# Nanobody substitutions against a DUF6508 domain protein

The target is a DUF6508 domain-containing protein from Carnobacterium divergens.

Target sequence: MELDKKLVKNRLISFEKIIIDAQSQEHIDLGLDEINNFFTALDATDFIEIFDYNKWVKSINFDINSSEALANLDFETLRKVITYHVRIDRFIEGHLEELIKNGYFLNFIKVLKNK

Starting nanobody, numbered sequentially along the chain: QVQLQESGGGLVQAGGSLRLSCAASERTSSIRAMGWFRQGPGKEREFAAAINRRGDLTYYADSVKGRFTISRDNDKNTVYLQMNSLKPDDTAVYYCAASRTYVIKFLPEEESYNYWGQGTQVTVSS

In silico complex, binder last:
């Protein structure tokens, strides 16, 4: 079944305030705080996808860690980028926390609004 | 370093119940889910159930759905597996595991889990 881009976009952008609140906190508990709901929504909407992210990341021509690069990506590439970061987090202590604190996920929401 | 310790295994007659426990040595914000796997005689290890750290999302393998219930007590850093209506096919070593992933669709994958317990034997006699 194809992803309903408009419904998924509307669901995800509704988390903007929660992301802003998390960004402003000195300490984030990603397992318990409300920001957890954003990450579970990525799964529940099927925005997160199963693919060979290790092979894919070697083929891209942009800096996957750059918040600024997100604006130029189409919807499907944004899905792969976010999936990549969620997947590698289990190997990198503090990875998602850093992306919240440095504004990466807030920028993702702002970019998603324009797709 | 998170250490996981299972308990509650044993011998039970078909139709009976058991409750497994898994105690984590420490609570850490990087652990976002815990789950149970099992390995029956001559079989590959398979996923049984998972629960997120908040305790409000659960996921079950089809083979145990409706019979097994996963739950947690965050005050004790402990996850439980209540196993009802047990069958001989449920005979297995049951392993507790802990994961850094939020994403439920990845929790059935063994590769999603960062820490593993040593296992506890459950034997269901006919």
């Amino acid at each position: 079944m194809e992803l309903d881009k408009k419904l998924v976009k509307n669901r995800l952008i509704s988390f903007e305030k929660i992301i802003i609140d998390a960004q402003s906190q000195e300490h984030i508990d990603l397992g318990l705080d409300e920001i957890n709901n954003f990450f579970t929504a990525l799964d529940a909407t099927d925005f997160i996808e199963i693919f060979d992210y290790n092979k894919w990341v070697k083929s891209i021509n942009f800096d996957i860690n750059s918040s600024e690069a997100l604006a130029n990506l189409d919807f499907e590439t944004l899905r792969k980028v976010i999936t990549y970061h969620v997947r590698i987090d289990r190997f990198i202590e503090g990875h998602l926390e850093e992306l919240i604190k440095n504004g990466y996920f807030l920028n993702f929401i702002k970019v998603l609004k324009n797709k | 370093q998170v250490q996981l310790q299972e308990s509650g295994g044993g011998l039970v007659q078909a139709g009976g119940s058991l409750r497994l426990s898994c105690a984590a040595s420490e609570r850490t914000s990087s652990i976002r889910a815990m789950g149970w796997f099992r390995q029956g005689p001559g079989k590959e290890r398979e996923f049984a159930a998972a629960i997120n750290r908040r305790g409000d999302l659960t996921y079950y393998a089809d083979s145990v759905k409706g019979r097994f219930t996963i739950s947690r007590d965050n005050d004790k850093n402990t996850v439980y597996l209540q196993m009802n209506s047990l069958k001989p096919d449920d005979t297995a070593v049951y392993y507790c595991a802990a994961s850094r992933t939020y994403v439920i669709k990845f929790l059935p994958e063994e590769e999603s889990y960062n820490y593993w317990g040593q296992g506890t034997q459950v034997t269901v006699s006919s």

Everything said here about structures and binding comes from computational prediction rather than measurement.

Design 1. The likely effect of I to V at position 104 and S to E at position 112, both in CDR3, is stronger binding. Binder S112 only grazes target R90, whereas E112 lies against it and forms salt bridges with both target R87 and R90. V104 keeps the backbone hydrogen bond to target D43. The new charge pairing plausibly outweighs a few contacts lost elsewhere, though neither substitution is tested alone. This becomes the parent sequence.

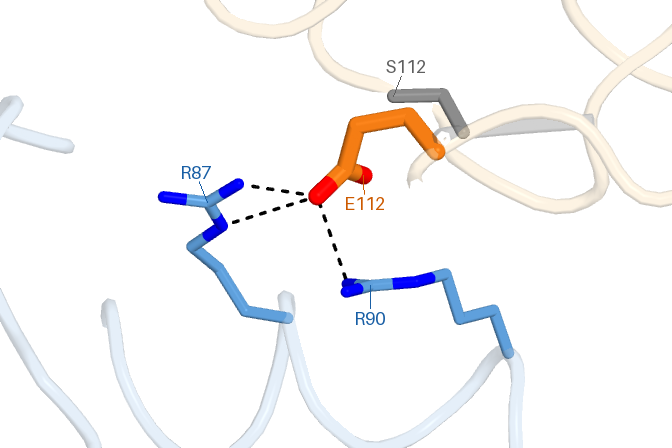
S to E at position 112 beside target R87 and R90, with the old side chain gray, the new one orange and target residues blue. The close-ups each come from a single predicted structure, whose polar contacts are dashed; only those that persist from model to model count as bonds in the text.

Design 2. Introduced together, S to L at position 29 (CDR1), R to W at position 53 (CDR2) and F to M at position 106 (CDR3) improve the predicted affinity. Positions 29 and 53 contact the target only lightly, before and after. M106 keeps the packing on target I50 and R87 but gives up I48. Binder V103 shifts from target D43 toward R87, and binder E109 loses its salt bridge to R87. These contacts don't explain the gain, but all three substitutions carry forward.

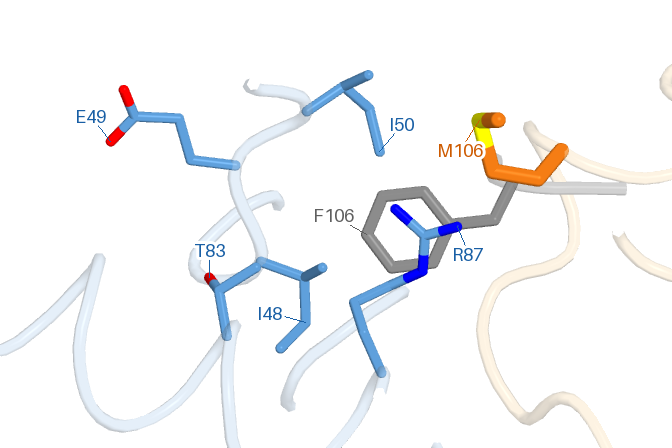
F to M at position 106, near target I48, I50 and R87.

Design 3. Looking at R to G at position 32, R to A at position 54 and E to W at position 112, the computed binding verdict is strongly unfavorable. No reliable complex emerges. In the parent, binder R32 pairs with target D89, R54 hydrogen bonds to target N37, and E112 bridges the two target arginines. Removing salt bridges from both CDR1 and CDR3 may be the main cost.

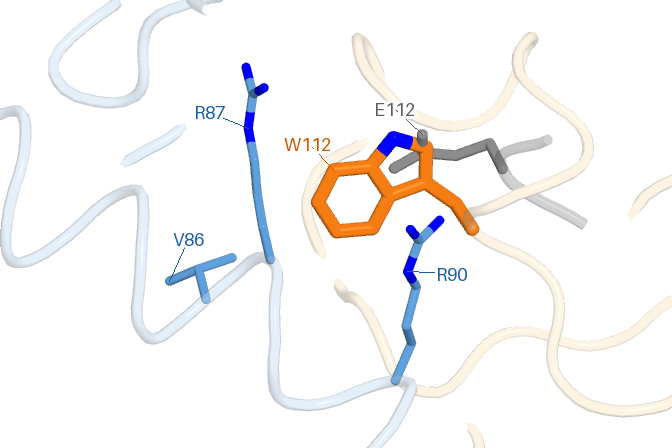
E to W at position 112, near target V86, R87 and R90.

Design 4. With V to A at position 104, K to R at position 105 and E to D at position 112, binding likely gets much weaker. The binding mode becomes uncertain even though every charge is preserved. The parent's K105 pairs with target D46, hydrogen bonds to the I48 backbone and rests on I50. Arginine may fit there poorly, or the shorter D112 may fall short of target R87 and R90.

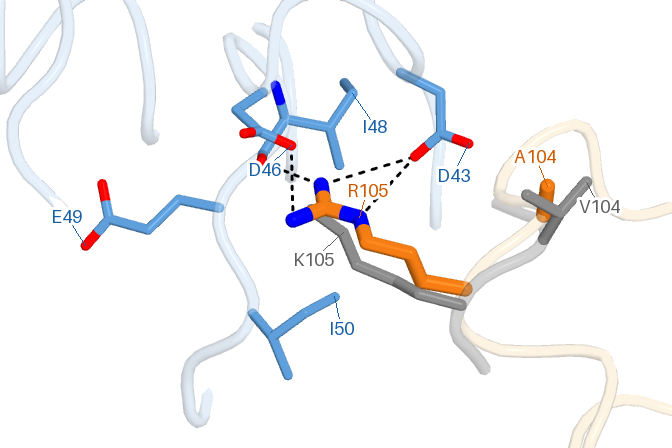
K to R at position 105 and V to A at position 104, near target D43, D46, I48 and I50.

Design 5. In CDR3, R to K at position 100, E to D at position 111 and N to S at position 114 compromise the predicted affinity. Binder R100 and N114 both hydrogen bond to the backbone of target R90. K100 only packs against that residue, and S114 hardly reaches it. D111 gains a backbone hydrogen bond to R90, which apparently does not compensate.

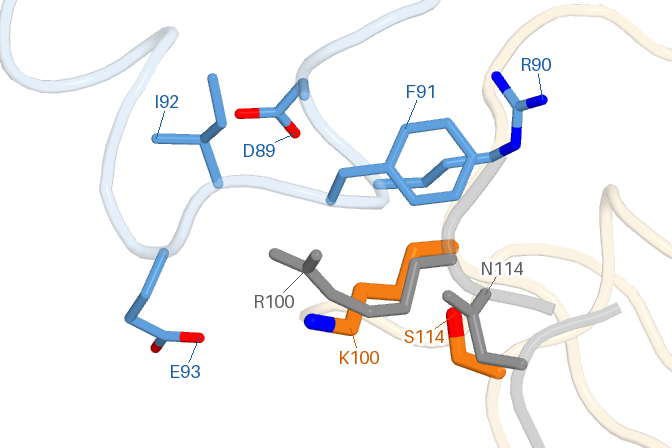
R to K at position 100 and N to S at position 114, near target D89, R90 and E93.

Design 6. For R to L at position 54, E to D at position 112 and N to W at position 114, the modelled verdict is strongly unfavorable. The binder cannot be placed with confidence. Leucine cannot make R54's hydrogen bond to target N37, while the other two substitutions put a shorter acid and a bulky ring where the parent engages target R90. Disturbing that site twice is a plausible cause.

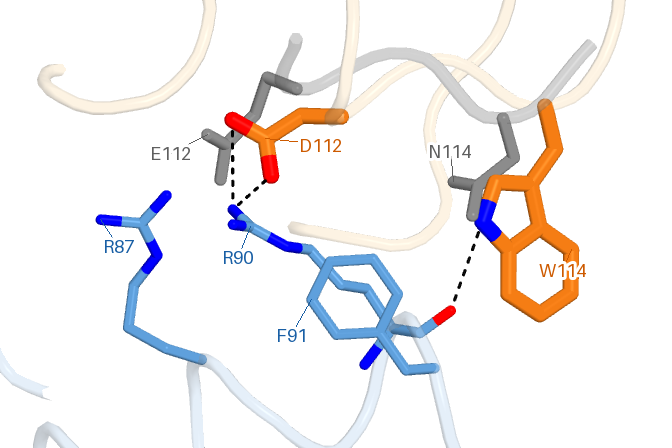
E to D at position 112 and N to W at position 114, near target R87, R90 and F91.

Design 7. The likely effect of L to F at position 29, R to D at position 54 and P to R at position 108 is that binding stays about the same. F29 rests on target G31, where L29 only brushes target D29. D54 loses the hydrogen bond to target N37, and position 108 has no lasting contact either way. Binder R54 therefore looks dispensable, though gains and losses could be cancelling. The parent sequence stays.

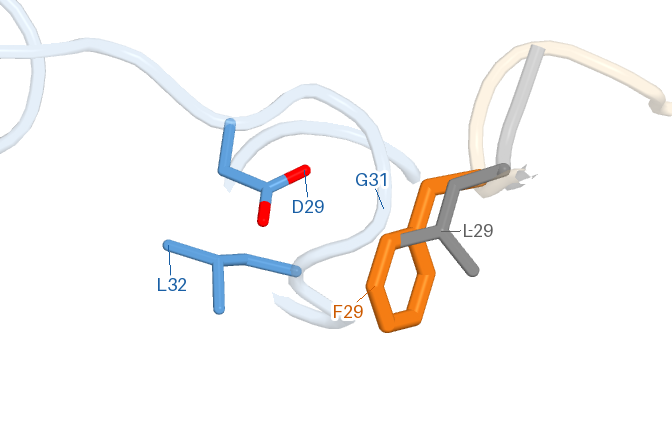
L to F at position 29, near target D29, G31 and L32.

Design 8. Introduced into CDR3, Y to F at position 102, V to I at position 103 and E to D at position 111 sharply reduce the predicted affinity. Binder Y102 packs on target L30, N36, F39 and L96 and hydrogen bonds to N36. F102 keeps the hydrophobic partners but, lacking the hydroxyl, loses N36. I103 adds target D43 and V86 to its I48 and R87 contacts, and position 111 stays marginal. I suspect the missing hydroxyl, although crowding by isoleucine could contribute.

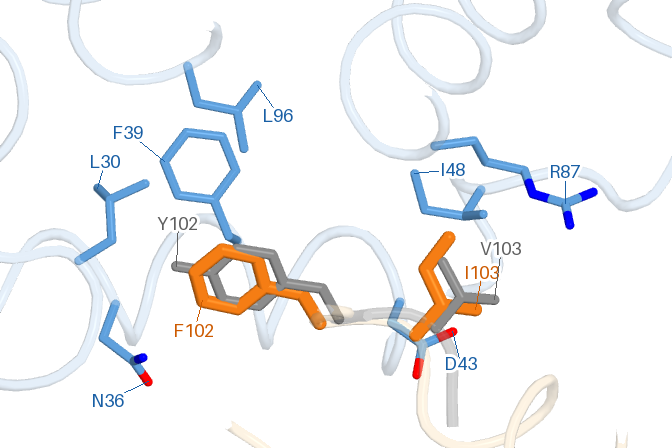
Y to F at position 102 and V to I at position 103, near target N36, F39, I48 and R87.

Design 9. Looking at R to N at position 54, L to V at position 57 and T to S at position 101, the predicted verdict is favorable. N54 gives up the bond to target N37, position 57 has no stable contact, and position 101 still just skims target R90. The benefit may be indirect: binder W53 gains a hydrogen bond to target T40 and L29 settles on target D29, although Y102 loses target L30. This is the new parent sequence.

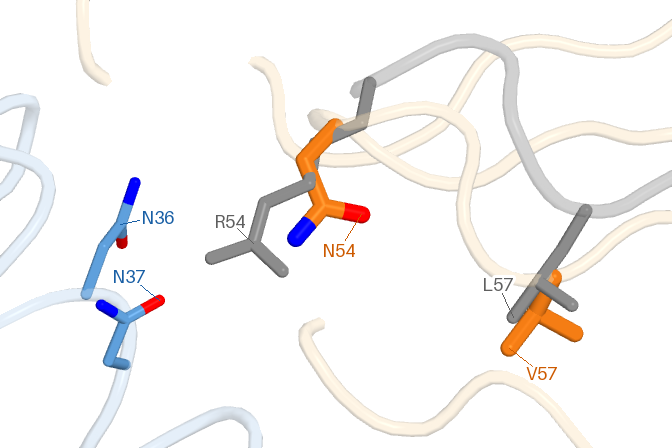
R to N at position 54 and L to V at position 57, near target N36 and N37.

Design 10. With W to Y at position 53, E to Q at position 112 and N to E at position 114, binding is expected to weaken. Y53 still packs on target N36 but hydrogen bonds to the target G31 backbone instead of T40. Neutral Q112 hydrogen bonds to target R90 and loses both salt bridges. E114 forms its own salt bridge to R90, but neither new residue engages R87, which may account for part of the loss.

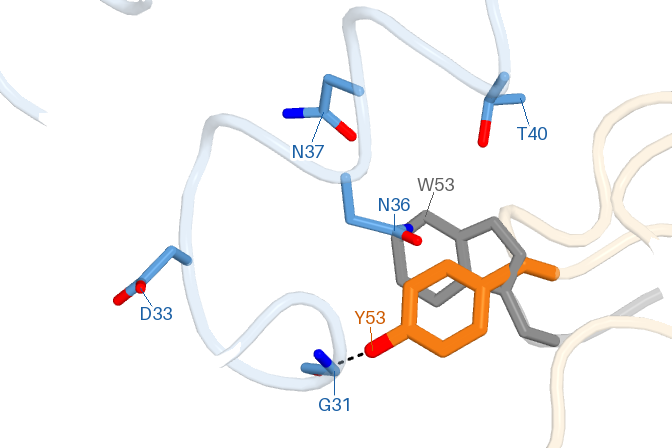
W to Y at position 53, near target G31, N36 and T40.

Design 11. Combining W to R at position 53, R to K at position 100 and E to G at position 112 severely compromises the computed affinity. No dependable pose remains. The substitutions remove the indole that bonds to target T40, the guanidinium at the target R90 backbone and the acid between target R87 and R90. Any of these could matter.

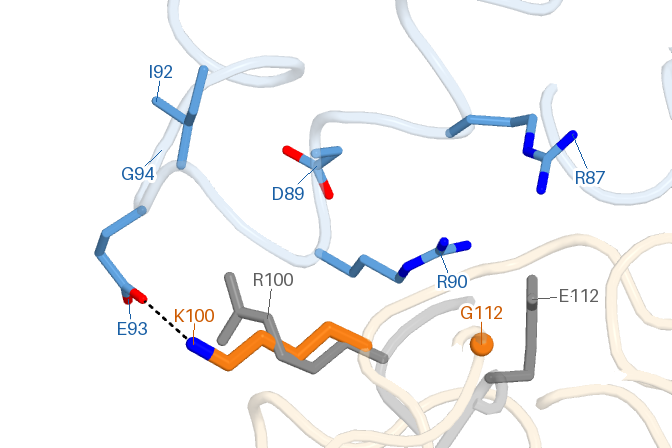
R to K at position 100 and E to G at position 112, near target R87, R90 and E93.

Design 12. For P to L at position 108 and E to D at position 111, the computed verdict is favorable. Position 108 stays clear of the target, and position 111 remains at the fringe of target R90. Elsewhere, binder R32 and the L29 backbone gain hydrogen bonds to target N36, and M106 packs on target R87. Binder L29 leaves target D29, and K105 loses its bond to the target I48 backbone. A subtle reshaping of CDR3 may reseat the binder. Both substitutions join the parent sequence.

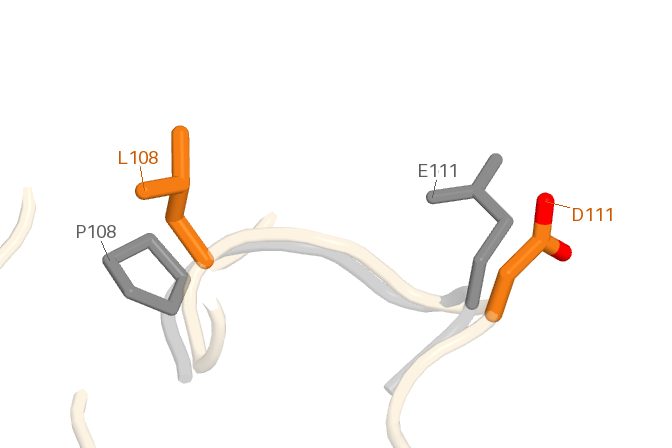
E to D at position 111 and P to L at position 108, with no target residue close enough to draw.

Design 13. The likely effect of L to M at position 29, R to L at position 100 and Y to G at position 102 is much weaker binding. The model finds no convincing complex. The parent's L29 packs on target L32 and D33, and its R100 contacts target R90 and E93. Leucine cannot replace that arginine's hydrogen bond, and glycine presumably leaves a gap where Y102 covers target N36, F39 and L96.

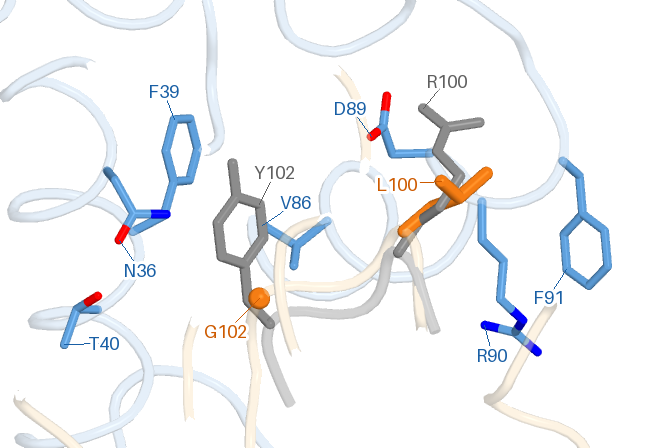
Y to G at position 102 and R to L at position 100, near target N36, F39 and R90.

Design 14. Introduced as a pair, R to G at position 32 and Y to W at position 102 greatly lower the predicted affinity. The binder's placement is unresolved. Both original side chains hydrogen bond to target N36, and R32 also pairs with target D89. Glycine offers neither interaction, and tryptophan probably cannot reproduce the geometry of tyrosine's hydroxyl.

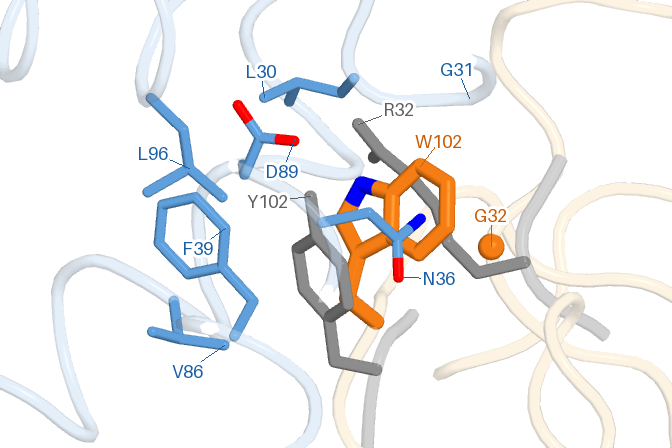
Y to W at position 102 and R to G at position 32, near target N36, F39 and D89.

Design 15. Looking at L to R at position 29 and Y to K at position 102, the modelled verdict is strongly unfavorable. R29 only grazes target L32, losing leucine's packing and the backbone bond to target N36. K102 still lies on target F39 and L96 and gains a salt bridge to D89, but it too loses N36. The new ion pair and some added CDR3 contacts seem a poor trade for those hydrogen bonds.

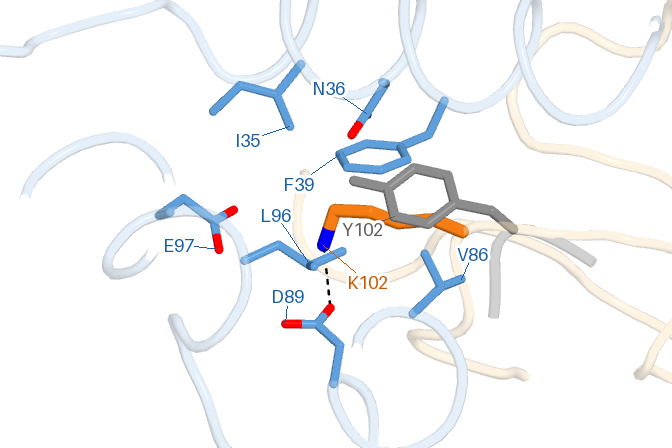
Y to K at position 102, near target N36, F39, D89 and L96.

Design 16. With L to I at position 29, Y to H at position 102 and E to L at position 112, binding likely gets far weaker. There is no trustworthy pose to inspect. Histidine may be too short to reach target N36 as tyrosine does, and leucine cannot pair with target R87 and R90. The effect of isoleucine beside target L32 and D33 cannot be separated out.

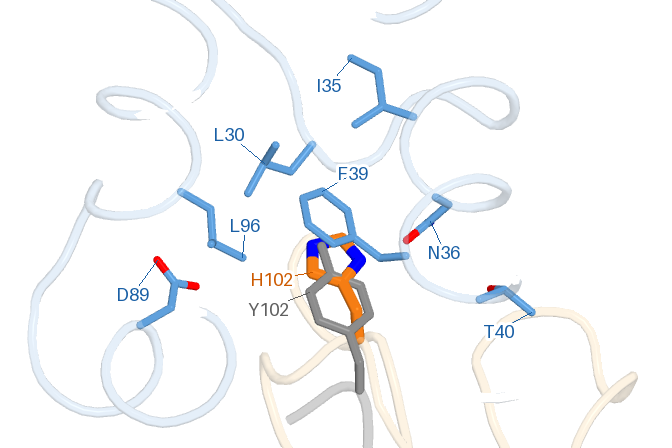
Y to H at position 102, near target N36, F39 and L96.

Design 17. Together, R to Y at position 32, V to G at position 104 and D to T at position 111 badly compromise the expected affinity. The docking is uncertain. Tyrosine cannot replace binder R32's salt bridge to target D89, and glycine may loosen the backbone that bonds to target D43. Binder D111 has little direct contact to lose.

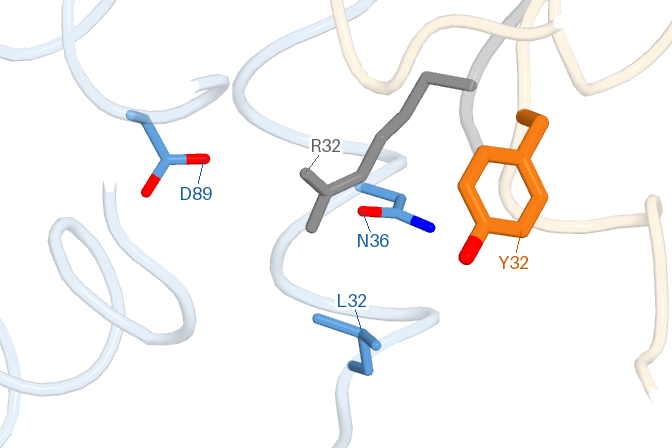
R to Y at position 32, laid onto the parent's pose near target L32, N36 and D89.

Design 18. For Y to T at position 102, V to I at position 103 and K to T at position 105, the predicted verdict is strongly unfavorable. No well-defined complex results. T102 is probably too small to span target N36, F39 and L96, and T105 lacks the charge to pair with target D46. I103 adds bulk where valine fits against target I48 and R87.

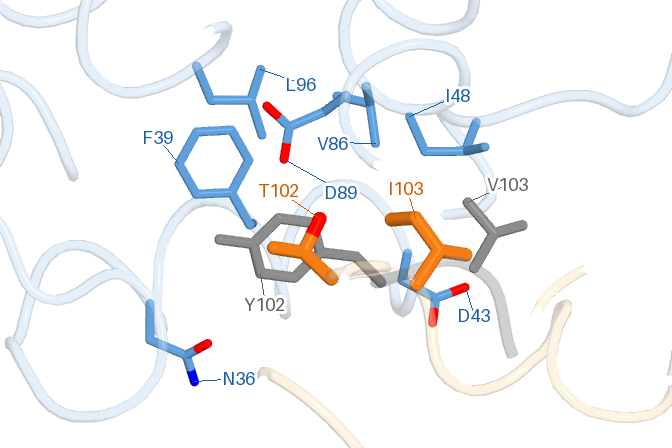
Y to T at position 102 and V to I at position 103, near target N36, F39, I48 and R87.

The best overall is design 12, which combines the substitutions of designs 1, 2, 9 and 12. It has a confidently modelled interface and is predicted to bind far better than the starting nanobody.

Final sequence: QVQLQESGGGLVQAGGSLRLSCAASERTLSIRAMGWFRQGPGKEREFAAAINWNGDVTYYADSVKGRFTISRDNDKNTVYLQMNSLKPDDTAVYYCAASRSYVVKMLLEEDEYNYWGQGTQVTVSS

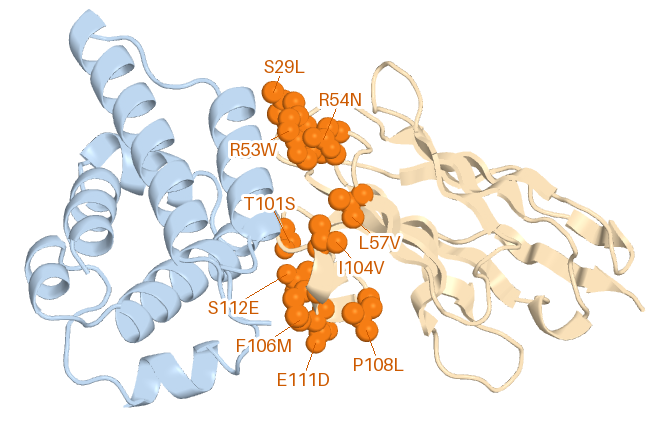
The final complex, with the target pale blue, the binder pale orange and side chains that differ from the start as orange spheres.

So what does this target want? Because substitutions always come in groups, the preferences at single positions are inferences. Around target R87 and R90, the predictions favor a full-length acid, binder E112, with R100 and N114 hydrogen bonding to the R90 backbone. Around target N36, they favor Y102, whose ring also covers target F39 and L96, and R32, which also pairs with target D89. Binder L29 and W53 add packing nearby, and the indole bonds to target T40.

Along target D43 to I50, the favored arrangement is a backbone hydrogen bond from binder V104, a lysine at 105 for target D46, and moderately sized hydrophobic side chains in V103 and M106. Binder positions 54, 57, 101, 108 and 111 make little direct contact and look like the best places to explore. The predictions argue against shortening or neutralizing E112, replacing Y102, or removing the charge at R32, and they suggest caution even with swaps as mild as R to K at position 100.